The target is the bacterial flagellar protein FliJ.

Target sequence: MANADPLLLVLKLANDAEEQAALLLKSAQLECQKRLNQLSALNNYRLDYMKQMQSQQGQAISANHYHQFHRFIRQIDDAIIQQHRVVADGEMQKDYRQQHWLEKQKKRKAVELLLASKEKKRQVVEQKREQKMTDEFASQQFFRRHQR

Starting minibinder sequence: SAAARRRINELADQITDEAEEFFRLDAIAEELERALAELEAADDDDDDSRRRARRIRRLLRRVERAQDKVLARMQKLKDELERARAEDDDDDDD

Co-folded model of the target and the binder:
């Protein structure tokens, strides 16, 4: 515990970097879903409105309803085109965040492997020291018995 | 640029919100038109039926005016978005 191993600090920093990258990825995922939901809503509004006008075919439709129908359809078609661009931008940002997060995860895992290797080497050295002390103790017991 | 892209995204969000409002108003108008058609099909000519029909027609006119305002706002947002896109494209011509 009193050992201020520099690799423990590096692991903490790698963990923090991975956590921050994960938060940014989650935020980009939520934004991407929001933009997809908006695109779906625009398509549904257009479809439902077209259905409504088709069911009213042959009825006396006021001039204002006819005018509003064509204005709305034109504007929503333009909005759908632009929303496709907004979705594509969001997917690019999500992909960037995912690659960044994977890079941080890779670095964190590499530091964990270094720490595990270092601890394994320490354990081997300690086991060798313990065996040497056992061998020395047995040797001392033999000499004590044959000296006298 | 990053600022132009943020502005374009904000305008797209606002246009989506206005389209939602237009559809919400349209659903109200459809419901009111259905109610008025039911009153006319029943062919009742009492005072209560006439008062209800007049109220429904007033509400329909209010919805129609609100929808016109939504369309005007959507047009302004579309014009602003096209200008923002043109500015973003011009930044690439340096």
């Amino acid at each position: 515990m009193a050992n201020a191993d520099p690799l423990l600090l590096v692991l903490k920093l790698a963990n923090d970097a991975e956590e921050q990258a994960a938060l940014l990825l989650k935020s980009a995922q939520l934004e991407c879903q929001k933009r997809l939901n908006q695109l779906s809503a625009l398509n549904n509004y257009r479809l439902d409105y077209m259905k409504q006008m088709q069911s009213q075919q042959g009825q006396a439709i006021s001039a204002n309803h006819y005018h509003q129908f064509h204005r709305f359809i034109r504007q929503i078609d333009d909005a759908i085109i632009q929303q496709h661009r907004v979705v594509a931008d969001g997917e690019m940002q999500k992909d960037y965040r995912q690659q960044h997060w994977l890079e941080k995860q890779k670095k964190r895992k590499a530091v964990e492997l270094l720490l595990a290797s270092k601890e394994k080497k320490r354990q081997v050295v300690e086991q060798k020291r313990e065996q040497k002390m056992t061998d020395e103790f047995a040797s001392q017991q033999f000499f004590r018995r044959h000296q006298r | 640029s990053a600022a132009a892209r943020r502005r374009i995204n904000e305008l797209a969000d606002q246009i989506t919100d206005e389209a939602e409002e237009f559809f919400r108003l349209d659903a109200i108008a459809e419901e009111l038109e259905r109610a008025l058609a039911e009153l006319e099909a029943a062919d009742d000519d009492d005072d209560d039926s006439r008062r209800r029909a007049r109220r429904i027609r007033r509400l329909l006119r209010r919805v129609e005016r609100a929808q016109d305002k939504v369309l005007a706002r959507m047009q302004k947002l579309k014009d602003e978005l096209e200008r923002a896109r043109a500015e973003d494209d011009d930044d690439d011509d340096d």

All structures and effects on binding described here are computed predictions, and none has been measured.

The first trial, L71F in the binder's second helix, is expected to hurt greatly compared with the starting design, which serves as the reference. The leucine lies against target Q68, R71 and F72 and has a backbone-mediated hydrogen bond with target Q75. With phenylalanine, the model cannot place the binder reliably. The larger, rigid ring may fit poorly among these side chains, but there are no new contacts to confirm that. L71 stays.

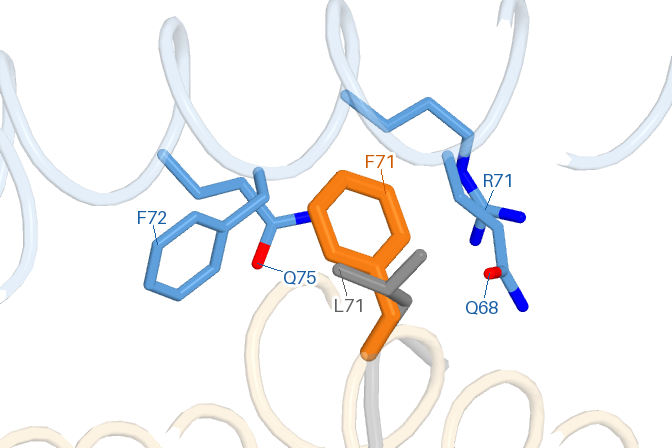
L71F laid onto the earlier design's pose beside target Q68, R71, F72 and Q75, with the old side chain in gray, the new one in orange and target residues in blue. Only one of the repeated predictions is pictured each time, with dashes for its possible hydrogen bonds; the text counts only contacts that most of the models share.

M74L, one turn further along that helix, is also predicted to be very harmful. The methionine rests against target Q75, whereas the leucine variant has no dependable docked position. Both side chains are hydrophobic, so shape is a likelier cause than polarity: leucine branches and has a shorter reach. The reference keeps M74.

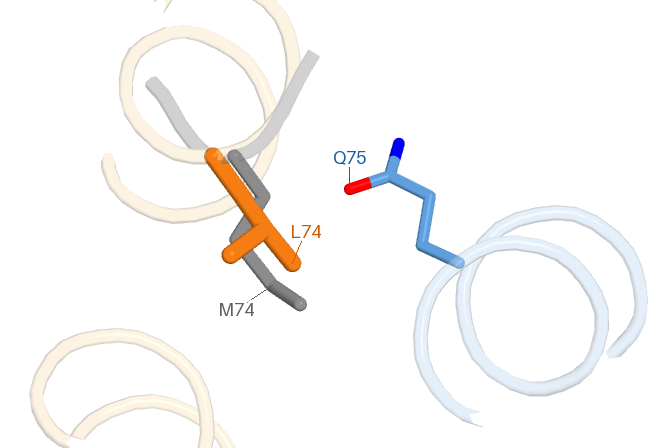
M74L laid onto the earlier design's pose, with target Q75.

With A12M in the first helix, the binder is far more likely to bind, by the model. The alanine only grazes target Q83 and V86, while methionine reaches target A79, Q82 and Q83. A long, flexible, nonpolar side chain probably fills space that alanine leaves open, lying along the methyl group of A79 and the carbon stems of the glutamines. Elsewhere, binder D13 gains a salt bridge to target R35, and binder M74 meets target F72. This variant becomes the reference.

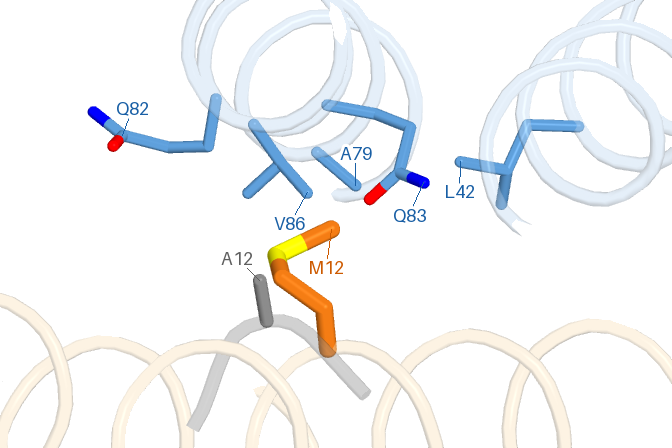
A12M with target L42, A79, Q82, Q83 and V86.

The next substitution, F23L in the first helix, is computed to be strongly unfavorable. Phenylalanine lies against target Y45 and D48. Leucine keeps Y45 but trades D48 for Y49 and F72, and further along the helix binder N9 and D13 both lose their contacts with target R35. Leucine thus still finds hydrophobic partners, which suggests that the broad, flat ring matters for how the whole helix sits against the target. F23 is retained.

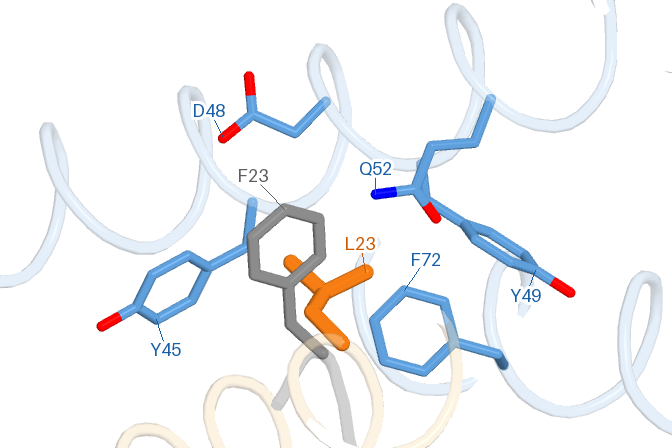
F23L with target Y45, D48, Y49, Q52 and F72.

M74F is predicted to be harmless, though no improvement. In this reference the methionine touches target F72 and Q75. The ring keeps Q75 and exchanges F72 for A79, while binder L71 picks up a backbone-mediated hydrogen bond with target Q75. Bulk is evidently tolerated here, and phenylalanine may supply a reach that leucine lacks. That comparison is loose, because leucine was tried before M12 was present. Methionine remains.

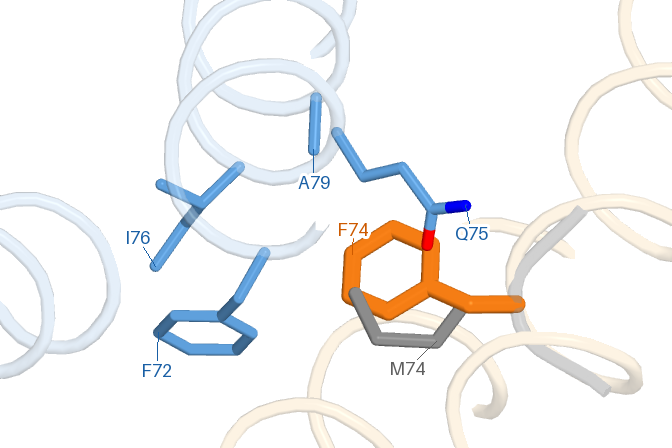
M74F with target F72, Q75, I76 and A79.

Shortening a side chain late in the second helix, L81V is expected to hurt. Leucine and valine both contact target Q82, so the partner is unchanged. The losses appear elsewhere: binder R85 gives up a hydrogen bond to target Q82, and binder N9 and D13 come away from target R35. Valine is shorter and less suited to a helix, which might unsettle this end of the binder, but its own contact does not explain the result. L81 is kept.

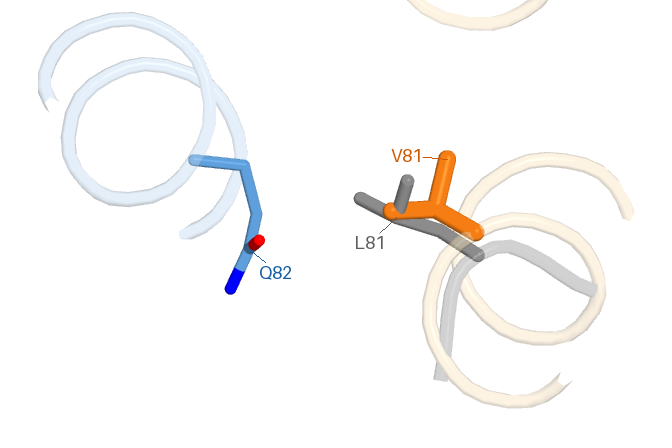
L81V with target Q82.

M12S makes the binder much less likely to bind, by the model. Methionine's contacts with target A79, Q82 and Q83 disappear, and the serine merely brushes target S117 and K118, far along the chain, a sign that the modelled binder has moved. Binder N9 and D13 lose target R35, and binder A19 loses target F72. Taken with the original alanine, this suggests that a small residue cannot anchor this spot as methionine does. M12 stays in the reference.

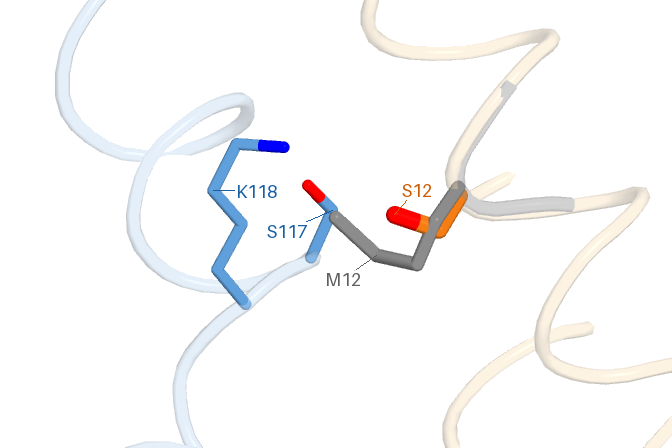
M12S with target S117 and K118, the old binder laid onto the new pose.

One turn along the first helix, T16L is computed to be favorable. In the reference, threonine makes only glancing contact with target Q38, L42 and Y45. Leucine settles against these and A41 as well. The patch is largely nonpolar, so a larger hydrocarbon side chain plausibly covers it better, and leucine also favors a helix more than threonine does.

The neighbors adjust. Binder I8 reaches target V86, and binder N9 replaces its packing against target R35 with hydrogen bonds to R35 and Q38. Binder M12 leaves target A79 and Q82, and now lies against Q38, L42 and Q83. The design carrying both M12 and L16 becomes the reference.

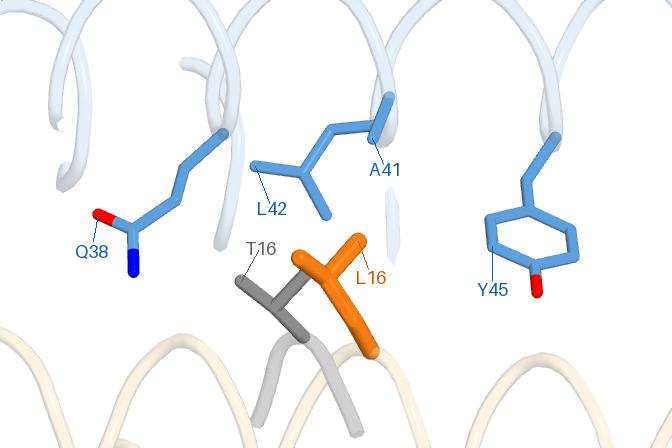
T16L with target Q38, A41, L42 and Y45.

For R34K, far along the first helix, the model predicts essentially no change. The arginine barely reaches Q59 in a target loop, and the lysine has no consistent partner. The positive charge is preserved and there is little contact to lose, as would be expected at the edge of an interface. The reference keeps R34.

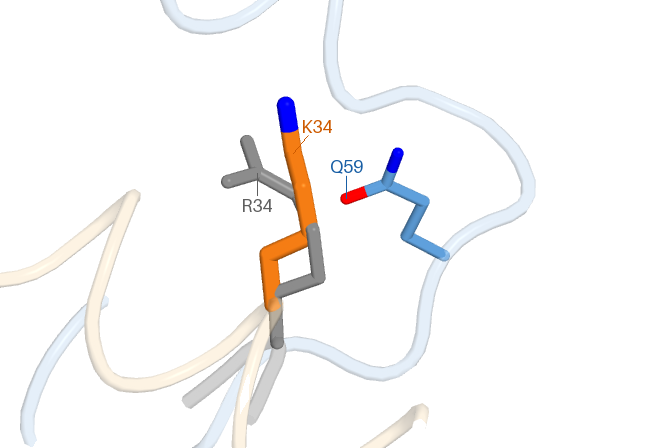
R34K with target Q59.

A27G, in the same helix, is predicted to be harmless. Alanine and glycine each just skim target Q52, so the methyl group seems to contribute little. Glycine generally destabilizes helices, and with no predicted gain to offset that risk, it is not carried forward.

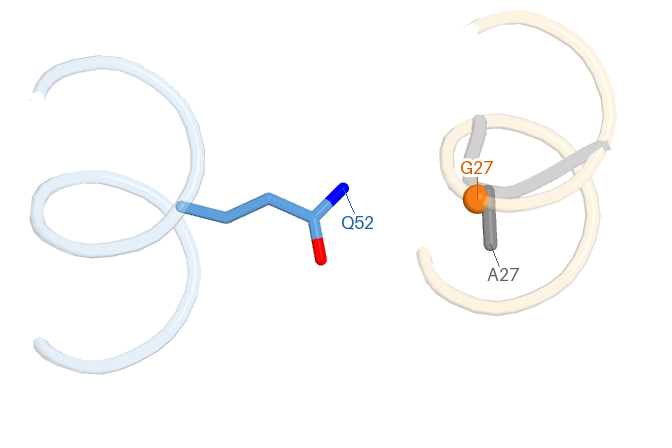
A27G with target Q52.

Next door, D26F is expected neither to help nor to hurt. The aspartate hydrogen-bonds to target Y49, Q52 and H65. Phenylalanine cannot make those bonds, but lies against the same residues and adds target F69. Binder E30 gains a hydrogen bond to target Q52 and binder Q67 meets target Q68, while binder E33 loses its bond to target H65. These tyrosine and histidine side chains offer both polar groups and ring faces, so one kind of interaction may simply replace the other. D26 stays.

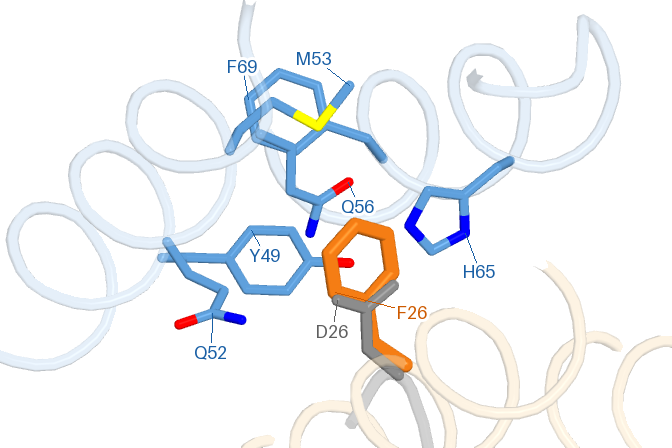
D26F with target Y49, Q52, M53, Q56, H65 and F69.

E82Q, in the second helix, is computed to be neutral. The glutamate both touches and hydrogen-bonds to target Q82, and the glutamine keeps the touch without the bond. Neither that exposed bond nor the negative charge appears essential by itself. The reference is unchanged.

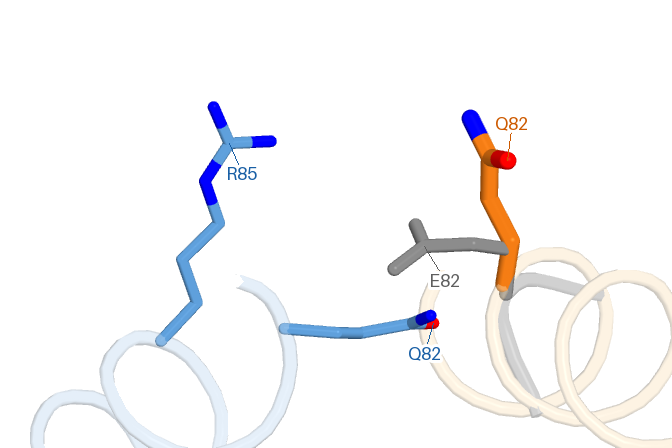
Binder E82Q with target Q82 and R85.

The substitution L16E is predicted to be severely harmful. Leucine covers target Q38, A41, L42 and Y45, and with glutamate in its place the model finds no trustworthy arrangement of the complex. The likely cost is burying a carboxylate against a patch with no positive charge to balance it. The order at this position, leucine ahead of both threonine and glutamate, fits a preference for a nonpolar side chain. L16 is retained.

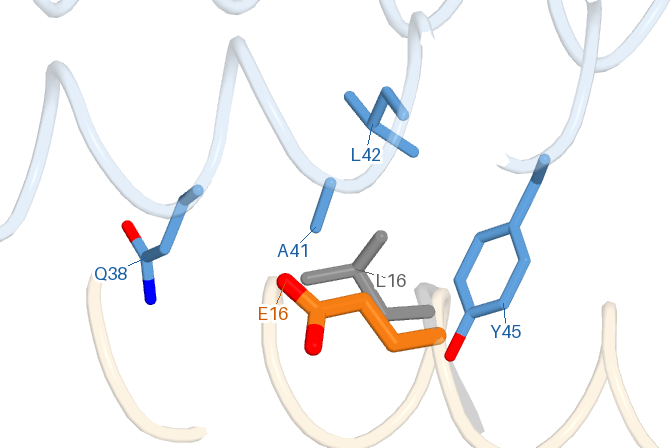
L16E with target Q38, A41, L42 and Y45.

N9S, early in the first helix, leaves the binder about as likely to bind, by the model. Asparagine rests against target K34 and hydrogen-bonds to target R35, with a further backbone-mediated bond to target Q38. Serine keeps the K34 and Q38 contacts and hydrogen-bonds to K34 in place of R35. Either small polar residue seems to suit this basic patch, and N9 remains.

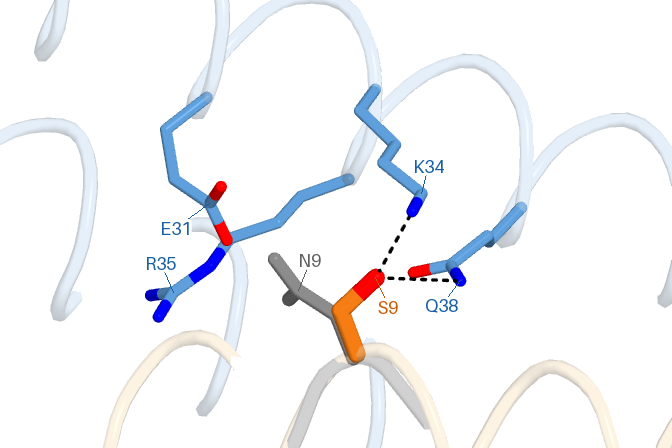
N9S with target E31, K34, R35 and Q38.

In the second helix, K78H is expected to hurt a great deal. The lysine forms a salt bridge with target D78, lies along D78 and A79, and makes hydrogen bonds with target Q75 and Q82. Histidine still touches Q75, D78 and A79 and keeps the bond to the Q75 backbone, but the salt bridge and the other hydrogen bonds are gone. Binder E82 also loses target Q82, and binder E33 no longer rests against target H65, although binder E30 gains a bond to target Q52. Shorter and mostly uncharged, histidine probably cannot replace lysine's reach and charge. K78 is kept.

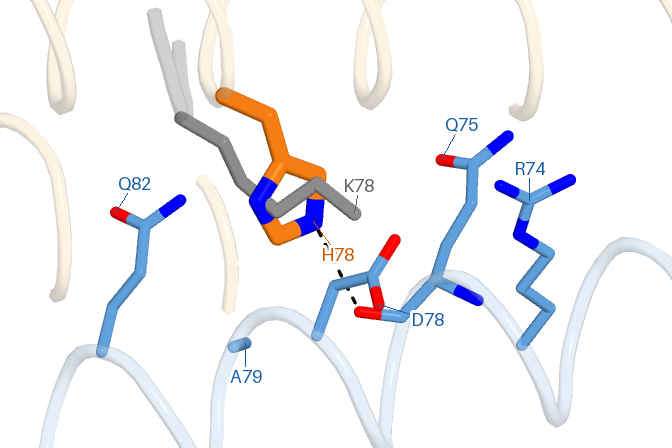
K78H with target R74, Q75, D78, A79 and Q82.

L71H is computed to be neither favorable nor unfavorable. Like the leucine in this reference, histidine lies against target R71 and F72, and it adds hydrogen bonds with target Q68 and, through the backbone, Q75. Binder Q67 gains contact with target Q68, while binder E64 loses its bond to target N64 and binder M74 leaves target F72. A ring can therefore fit here. Histidine's smaller size and polarity may suit these neighbors better than phenylalanine does, though phenylalanine was tried without M12 and L16. Leucine stays.

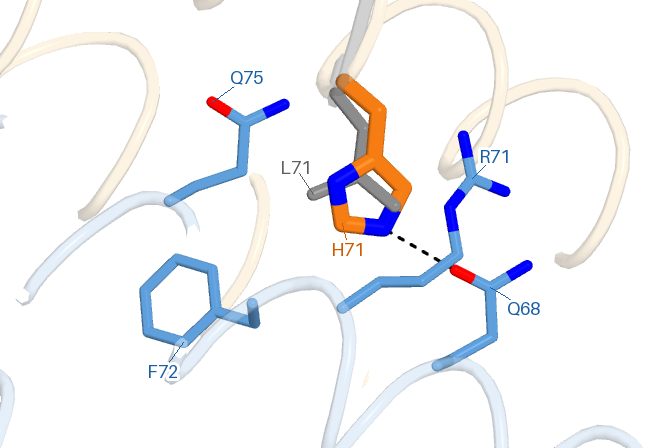
L71H with target Q68, R71, F72 and Q75.

Q67N, a turn earlier in that helix, is predicted to be harmless without helping. Both amides make only slight contact with target Q68, so shortening the side chain costs little. Around it, binder E33 gains target I61 and S62, binder E64 shifts from target N64 to S62, and binder K78 loses its bond to the target Q75 backbone, with no apparent net effect. The reference keeps Q67.

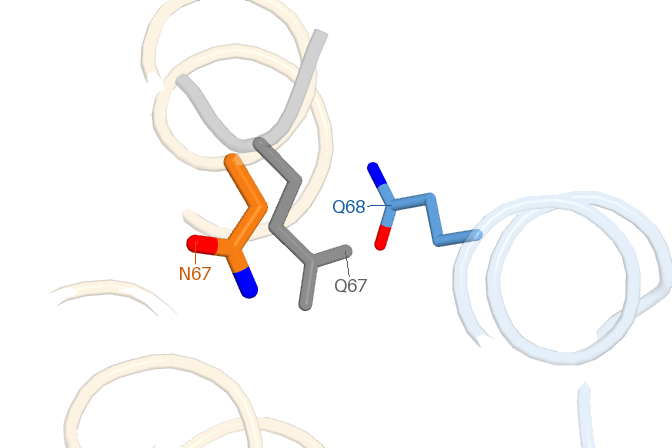
Q67N with target Q68.

The best design overall carries A12M and T16L. By the model it is far more likely to bind than the starting design, and its interface is predicted with confidence.

Final sequence: SAAARRRINELMDQILDEAEEFFRLDAIAEELERALAELEAADDDDDDSRRRARRIRRLLRRVERAQDKVLARMQKLKDELERARAEDDDDDDD

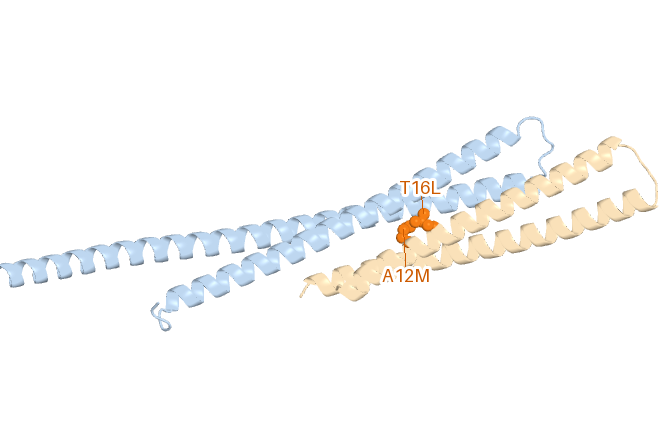
The whole final complex, with the target in pale blue, the binder in pale orange and the side chains that differ from the start as orange spheres.

Against FliJ, the predictions favor a first helix with substantial nonpolar side chains along its contact face. Position 12 does best with methionine, reaching target Q38, L42 and Q83, and position 16 with leucine, covering target Q38, A41, L42 and Y45. Position 23 prefers phenylalanine to leucine near target D48, Y49 and Q52. Binder A19 and F22 also contact the aromatic patch formed by target Y45, Y49 and F72, but they are untested.

On the second helix, the predictions favor lysine at 78, paired with target D78, and leucine at 81 against target Q82. Position 74 accepts methionine or phenylalanine, and position 71 leucine or histidine. Binder positions 9, 26, 27, 34, 67 and 82 each tolerate the replacement tried, without a predicted gain.

The changes to avoid, by the model, are small residues at 12, a negative charge at 16, loss of the ring at 23, histidine at 78 and valine at 81. Phenylalanine at 71 and leucine at 74 are also strongly disfavored, although both were tried only in the starting design.